Helices, loops and an exposed strand make up this site on an NlpC/P60 family protein from Vibrio, and they pose a mixed chemical problem. A binder has to cover hydrophobic side chains, satisfy backbone hydrogen-bonding groups and accommodate both acidic and basic residues.

The target sequence, possibly one domain of the protein, was: MKHRSVLMEAYDKWKGVPYLYGGQTRQGVDCSALVQTFFKQNFAYHLPRTTRTQSKVGHSITPFDKKEVGDLLFFKITRKSQHVGIYIGHQQFIHASQSNGVIISRLDNPYWSNKLWQIRRVSFSVSVTD

The starting nanobody was: QVQLQESGGGLVQAGGSLRLSCAASGNTSRIRVAGWYRQAPGKEREFVASIRRNGITYYADSVKGRFTISRDNAKNTVYLQMNSLKPEDTAVYYCAVVVLDRSLGDDDVDYWGQGTQVTVSS

Backbone model:
């Protein structure tokens, strides 16, 4: 069973929702609230609310090529501003973009790859039994 | 509205087993995912396991291989079979469900049970 299909199903419901700082709804959502919502709605897993606290969950994935679907990608946009998205494989991630709302972006785009500073894996797994 | 009632908690020796039940009533047809959390005294509530409507299950790393979540759709009941219990598993166990609420524009809503105590003695 694959996280990707679950995450893509969630994305289809949320794509195009506009970005709103502090937002938590379909009328507007910020980056960490989208991640929080995806994990709650699909896994009943409650992440912390903010990007900073989310960057401390689970365990760090090093080197970055060990990333797997469902890992959280953390980006430094400015010295005071962080951003978070959900890796979905194939160099793609889901996030709430400040300029484009909820979209899929490519991690191999230099804008994103140059800002990626941490990858975290939440401490749960899909059961391999039916 | 969904109401959740946990049962099956109690005192058990380390190495033993317990089965928790969470009976859901009310508007249960829109339950998207159900799960178990636990909270030990002085600690934050933590995820244990969840099960989606389609049967896919998720487990915290600390319980994988020892705990099994399952459900009986006819009874609107979610179970947590806890084997090989350790003193570290001592906590209040809470059932939670995420429900699709159309009155909020299809936003999901959490419902929580009142909890059942599990105590594992050494």
């Amino acid at each position: 069973m694959k996280h990707r299909s679950v995450l893509m199903e969630a994305y289809d419901k949320w794509k195009g929702v506009p970005y709103l700082y502090g937002g938590q709804t379909r009328q507007g959502v910020d980056c960490s609230a989208l991640v929080q919502t995806f994990f709650k709605q699909n896994f009943a897993y409650h992440l912390p609310r903010t990007t900073r606290t989310q960057s401390k969950v689970g365990h760090s994935i090093t080197p970055f090529d060990k990333k797997e679907v469902g890992d959280l990608l953390f980006f430094k946009i400015t010295r005071k501003s962080q951003h978070v998205g959900i890796y979905i494989g194939h160099q793609q991630f889901i996030h709430a973009s400040q300029s484009n709302g909820v979209i899929i972006s490519r991690l191999d785009n230099p804008y994103w790859s140059n800002k990626l500073w941490q990858i975290r894996r939440v401490s749960f797994s899909v059961s391999v039994t039916d | 509205q969904v109401q959740l009632q946990e049962s099956g908690g109690g005192l058990v020796q380390a190495g033993g087993s317990l089965r928790l039940s969470c009976a859901a009533s009310g508007n249960t047809s829109r339950i998207r995912v159900a799960g178990w959390y636990r909270q030990a005294p002085g600690k934050e509530r933590e995820f244990v396991a969840s099960i989606r409507r389609n049967g896919i299950t998720y487990y915290a790393d600390s319980v994988k291989g020892r705990f099994t979540i399952s459900r009986d759709n006819a009874k609107n009941t979610v179970y947590l079979q806890m084997n090989s219990l350790k003193p570290e598993d001592t906590a209040v166990y809470y059932c939670a469900v995420v429900v699709l609420d159309r009155s909020l524009g299809d936003d999901d809503v959490d419902y929580w049970g009142q909890g059942t105590q599990v105590t594992v003695s050494s």

Every structure and outcome here was computed, and none was measured at the bench. Numbering runs sequentially along each chain and follows no antibody scheme. Each candidate added binder mutations to the baseline, meaning the best design up to that point.

In the starting model, the binder's CDR2 ran along target residues S123 to S127 and also reached target E9 and N42. Its framework, CDR1 and CDR3 gathered around target residues K40 to H46.

## Candidate 1: S50F

S50F, in CDR2, was predicted to diminish binding. The serine had hydrogen-bonded to the backbone of target F43, whereas the mutant could not be placed on the target with confidence. Phenylalanine has no hydroxyl to make that bond and was probably too bulky so close to the target's main chain.

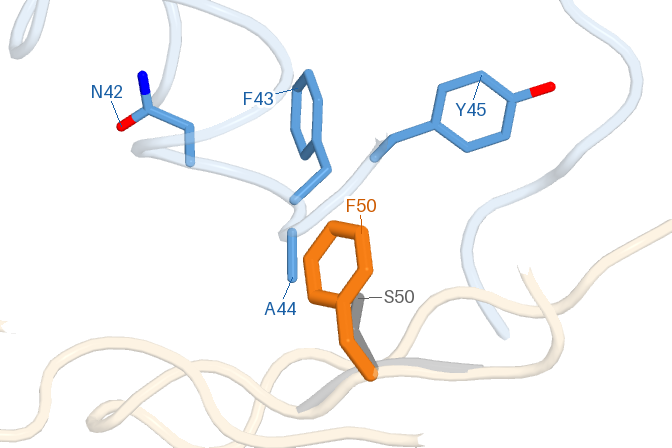
S50F is overlaid on the earlier pose near target N42, F43, A44 and Y45, with the old side chain gray, the new one orange and target residues blue. In every panel, a dashed line is a polar contact in that particular model; the text follows the consensus of the predictions, so the two can differ.

## Candidate 2: V109L

V109L, in CDR3, outperformed the starting design in silico by a wide margin and became the baseline. Valine had made no lasting contact, but leucine rested against target A44, and the pose shifted. Binder V33 gained contact with target N42, binder V98 with target Q41, and the backbone of binder D108 bonded to target K40. Binder Y37 and W112 stopped packing against target H46, and binder D108 against target Q41. Leucine's extra reach plausibly let it cover a nonpolar spot that valine missed.

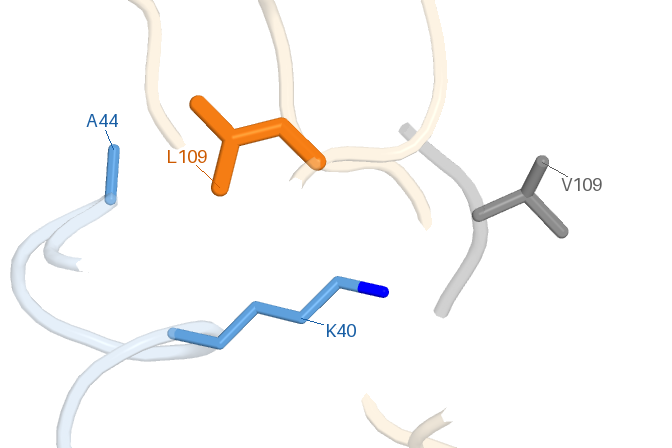
V109L is shown with target K40 and A44, the old binder overlaid on the new pose.

## Candidate 3: Y59N

With Y59N in CDR2, the binder was predicted to bind more tightly, and the mutation was carried forward. The main-chain hydrogen bond to target S125 survived. Where tyrosine had only leaned on target S127, asparagine hydrogen-bonded to it through both side chain and backbone, and binder Y58 gained contact with target S125. A compact amide seems a better partner than a large ring for this serine-rich edge.

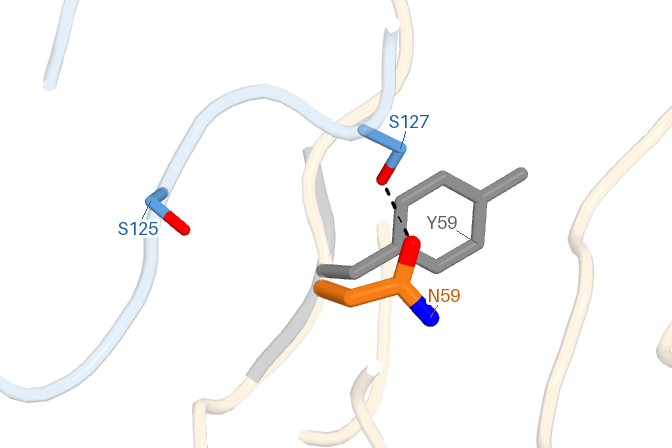
Y59N is shown with target S125 and S127.

## Candidate 4: D106E

D106E, in CDR3, underperformed badly in silico. Aspartate had grazed target Q24 and K40, and glutamate merely grazed target T25. Elsewhere, binder V33 lost target N42 and F43, and the backbone of binder N59 lost its bond to target S127. The faint contacts at position 106 do not account for so large a drop.

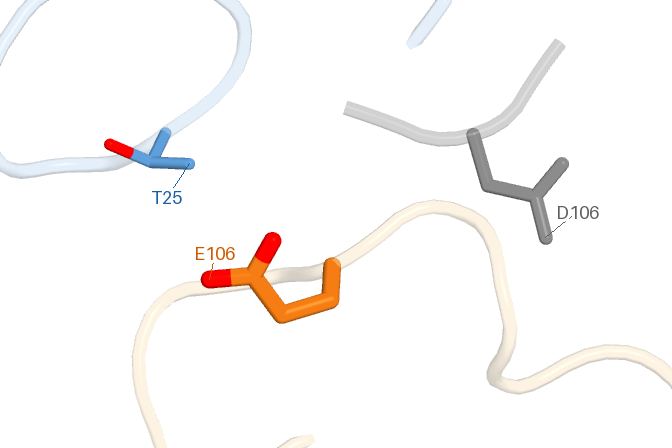
D106E is shown with target T25, the old binder overlaid on the new pose.

## Candidate 5: S103Y

Much weaker binding was predicted for S103Y, also in CDR3. Neither residue touched the target consistently. However, binder L109 came off target K40, and the backbones of binder N59 and D107 lost bonds to target S127 and H46, respectively. Binder Y37 and W112 returned to target H46. The effect may have passed through the loop's conformation, as no direct contact explains it.

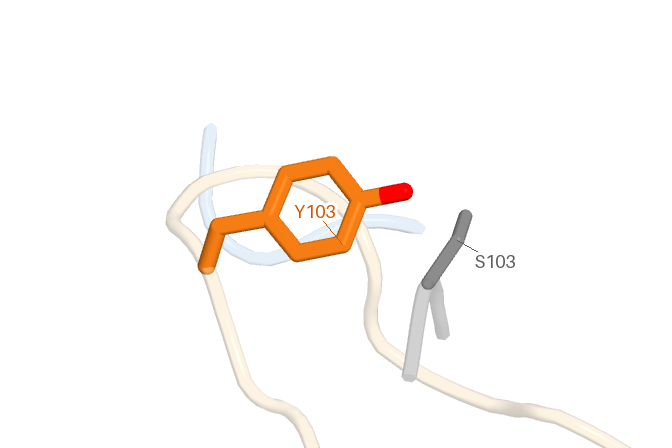
S103Y is shown with the old binder overlaid on the new pose and no target residue near enough to draw.

## Candidate 6: R52K

R52K, in CDR2, was predicted to diminish binding sharply. Arginine had lain against target V6, formed a salt bridge with target E9 and hydrogen-bonded to both the side chain and backbone of target N42. With lysine, no reliable pose emerged. Positive charge alone was apparently insufficient, probably because arginine's broad guanidinium group can serve several acceptors across a span that lysine's amine cannot.

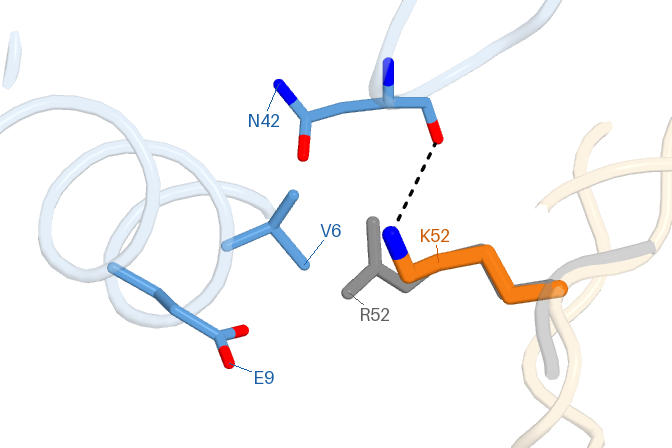
R52K is shown with target V6, E9 and N42.

## Candidate 7: R32F

The CDR1 mutation R32F fell far short of the baseline in silico. Arginine had packed against target Q41, despite sitting near the like charge of target K13. Phenylalanine removed that repulsion but only brushed target E9, Q41 and N42, and binder N59 lost its backbone bond to target S127. A long, flexible side chain may suit this polar patch well enough to outweigh the nearby charge.

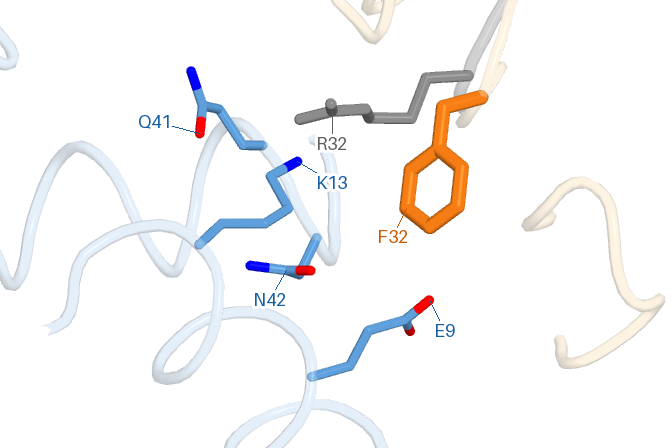
R32F is shown with target E9, K13, Q41 and N42.

## Candidate 8: I56S+Y58A+L104M+G105D

I56S+Y58A+L104M+G105D was predicted to bind far more weakly. In CDR2, I56 had contacted target H3, and Y58 had covered target F43, F124, S125 and V126. In CDR3, L104 had rested on target W14, while G105 skimmed target Q24. The mutant had no dependable pose. Removing the Y58 ring from its hydrophobic patch is a plausible cause, but the mutations were not tested separately.

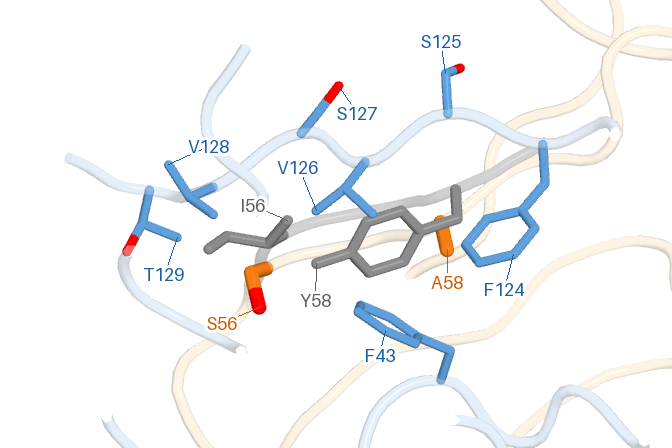
Y58A and I56S are shown with target F43 and F124 to T129.

## Candidate 9: L109K

L109K underperformed heavily in silico. Leucine had packed against target K40 and A44, while lysine found no stable partner. The pose moved, and a new salt bridge between binder D106 and target R26 came with losses at target N42, H46 and S127. Lysine probably fitted poorly because it brought a positive charge to a nonpolar spot beside target K40.

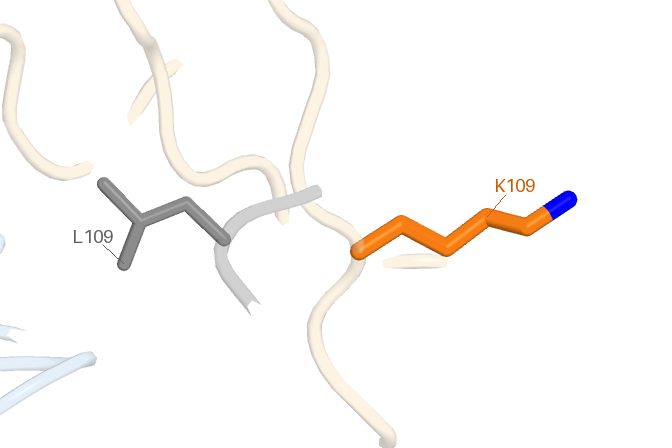
L109K is shown with the old binder overlaid on the new pose and no target residue within drawing range.

## Candidate 10: L104G

A steep fall in predicted binding followed L104G. Leucine had packed on target W14, whereas glycine scarcely reached target W14 and R26. Binder D108 traded its backbone bond to target K40 for a salt bridge, and binder D107 lost its backbone bond to target H46. Glycine may have both removed a hydrophobic contact and loosened CDR3.

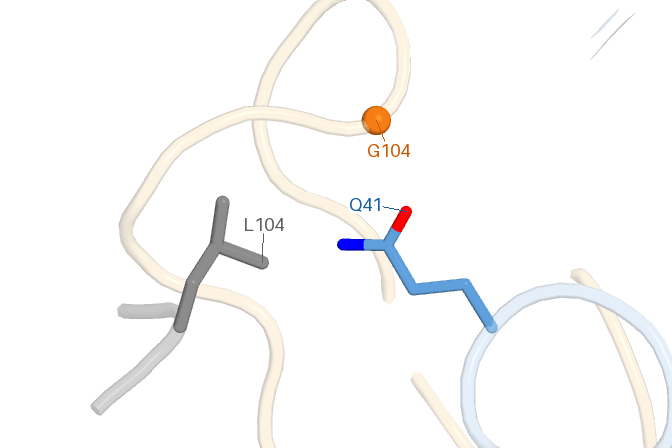
L104G is shown with target Q41, the old binder overlaid on the new pose.

## Candidate 11: Y58L+L104S+G105E+L109K

Y58L+L104S+G105E+L109K was predicted to diminish binding greatly. L58 kept target F43, F124 and V126 but not S125. S104 lost target W14, and K109 lost target K40 and A44. E105 gained a salt bridge with target K13 and a backbone bond to target Q41, but in the shifted pose binder F47 left target A44 and F124. The new polar contacts seemingly could not replace the lost packing. L109K had been harmful alone, though its share here is unknown.

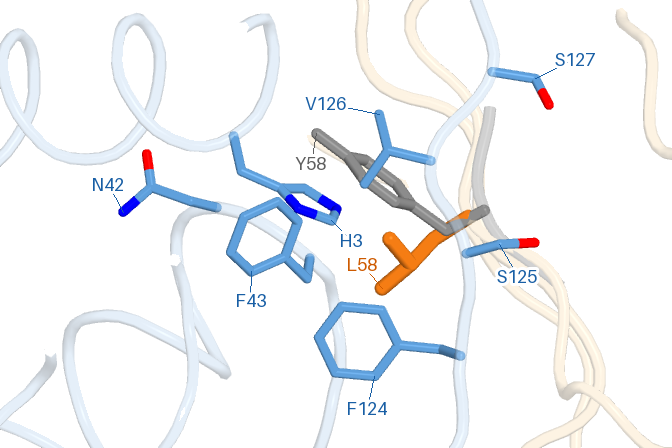
Y58L is shown with target residues including F43, F124, S125 and V126.

## Candidate 12: R32L+R52Q+V98D+L109M

R32L+R52Q+V98D+L109M severely underperformed the baseline in silico. The original residues had held target Q41 (through binder R32), V6, E9 and N42 (through R52), and the K40 to A44 patch (through V98 and L109). The model found no convincing placement for the mutant. Glutamine cannot form a salt bridge with target E9, and aspartate at 98 would put charge into a packed region, but no single mutation can be blamed.

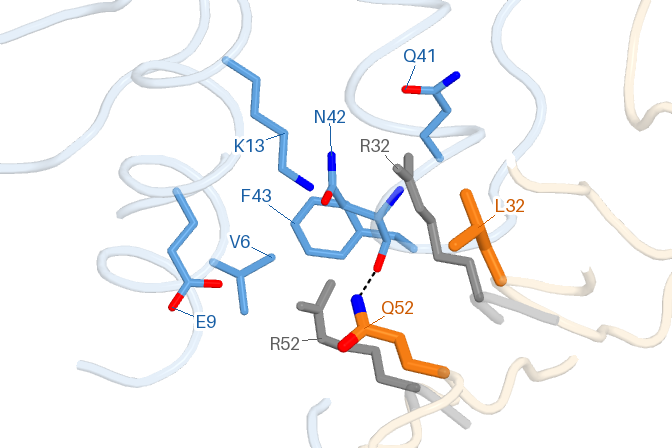
R52Q and R32L are shown with target V6, E9, K13, Q41, N42 and F43.

## Candidate 13: R32P+Y58T+D106S+D108G

The model predicted far weaker binding for R32P+Y58T+D106S+D108G. P32 and S106 made no persistent contact, and T58 kept target F124 and V126 while losing F43 and S125. G108 preserved the bond to target K40, as a backbone interaction allows. The pose shifted, and binder N59 lost its bonds to target S127. Together, the smaller side chains probably left too little surface against the target.

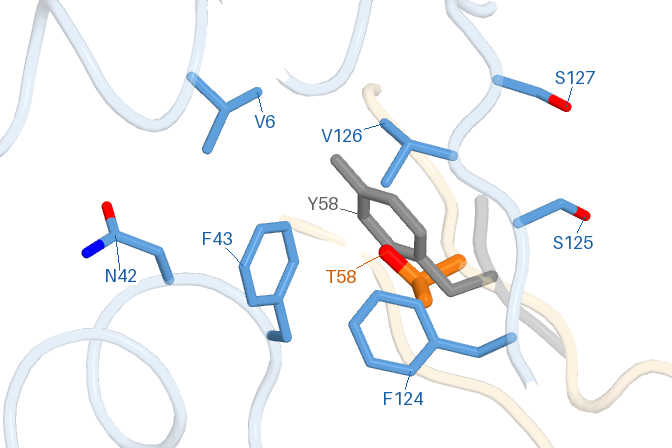
Y58T is shown with target residues including F43, F124, S125 and V126.

## Candidate 14: V33I+R52H+V98I+D108N

V33I+R52H+V98I+D108N underperformed in silico. I33 retained valine's contacts with target N42, F43 and A44. H52 still touched target V6 but lost the salt bridge to target E9 and the bonds to target N42. In the altered pose, I98 kept only target K40, and N108 packed against that lysine in place of the backbone bond. The losses at position 52 agreed with the R52K result, although the other mutations may have contributed.

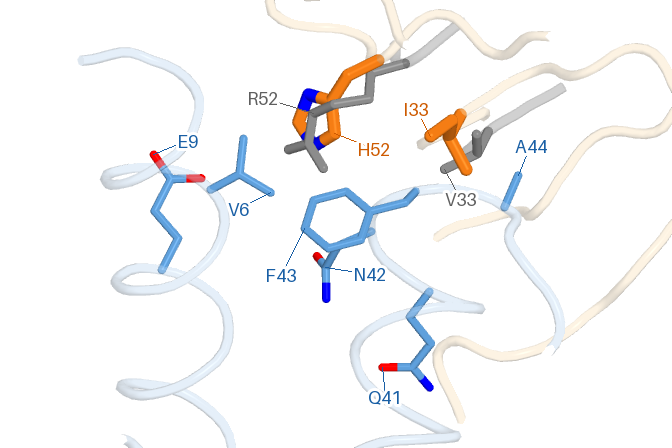
V33I and R52H are shown with target V6, E9 and Q41 to A44.

## Candidate 15: L109G

L109G was predicted to diminish binding substantially. Packing against target K40 and A44 vanished, binder Y37 and W112 settled back on target H46, and backbone bonds to target H46 and S127 were lost. Taken with valine and lysine, glycine suggested that this position needs both reach and a nonpolar tip.

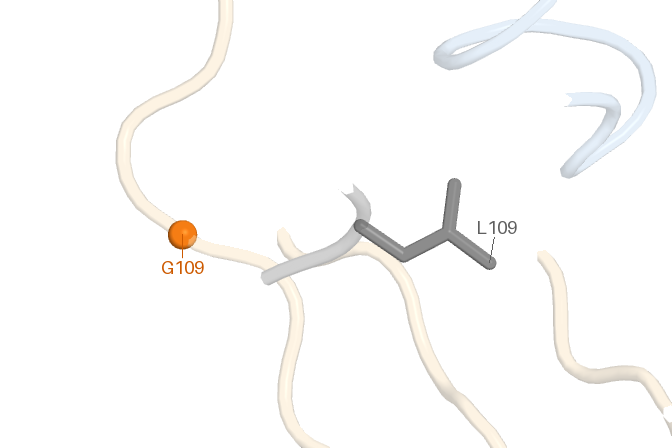
L109G is shown with the old binder overlaid on the new pose and no target residue close enough to appear.

## Candidate 16: D110W

The CDR3 mutant D110W was predicted to bind more weakly. Tryptophan gave up the salt bridge with target K40 and spread across target K40, A44, Y45 and H46. Meanwhile, binder L109 lost both target K40 and A44. The ring appears to have competed with that leucine for the same surface, so its broader contact brought no net benefit.

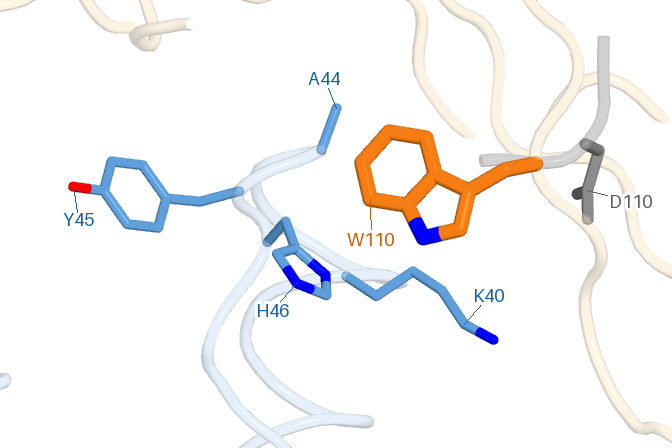
D110W is shown with target K40, A44, Y45 and H46.

## Candidate 17: N54D+S103Y+G105S+D106E

N54D+S103Y+G105S+D106E was predicted to boost binding and became the baseline. In CDR2, D54 sat near the like charge of target E9, where asparagine had made no regular contact. Y103 lightly touched target T25 and R26, E106 lightly touched target Q24 and Q36, and S105 had no steady partner. Binder V33 lost target N42. These contacts do not explain the gain. S103Y and D106E had each fared much worse alone, so their effects seem to depend on context, and no individual mutation can take the credit.

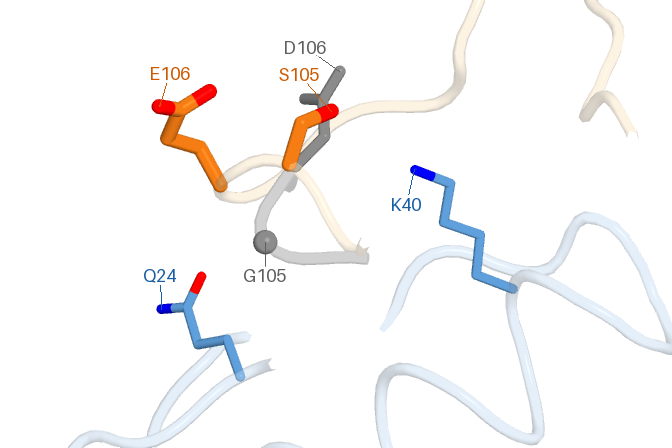
G105S and D106E are shown with target Q24 and K40.

## What the predictions favor

Candidate 17 was the best design overall, carrying N54D+Y59N+S103Y+G105S+D106E+V109L. Its interface was modelled with confidence, and it far outperformed the starting nanobody in silico.

Its sequence was: QVQLQESGGGLVQAGGSLRLSCAASGNTSRIRVAGWYRQAPGKEREFVASIRRDGITYNADSVKGRFTISRDNAKNTVYLQMNSLKPEDTAVYYCAVVVLDRYLSEDDLDYWGQGTQVTVSS

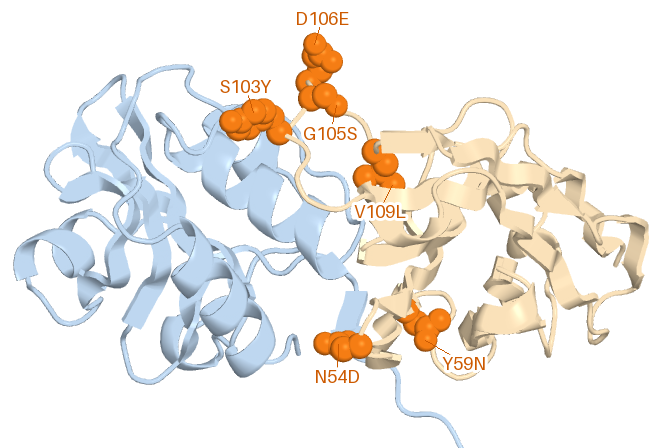
The final complex is shown with the target pale blue, the binder pale orange and side chains that differ from the start as orange spheres.

The predictions favor a binder that holds three regions. At target K40 to H46, they favor leucine at binder position 109, an acidic residue at 110 to pair with target K40, and a small hydrogen-bonding residue at 50. Binder V33, Y37, F47 and V98 completed this surface. At target V6, E9 and N42, they favor arginine at 52, with another at 32 against nearby target Q41. Along target S123 to S127, they favor main-chain pairing and asparagine at 59. The aromatic Y58 is also worth keeping over target F43, F124 and V126, although it was only ever changed alongside other residues.

They disfavor a bulky ring at binder positions 32, 50 or 110, lysine at 52, a short or positively charged residue at 109, and glycine at 104. CDR3 positions 103 to 106 are best evaluated in combination, because their sparse contacts were a poor guide to predicted binding.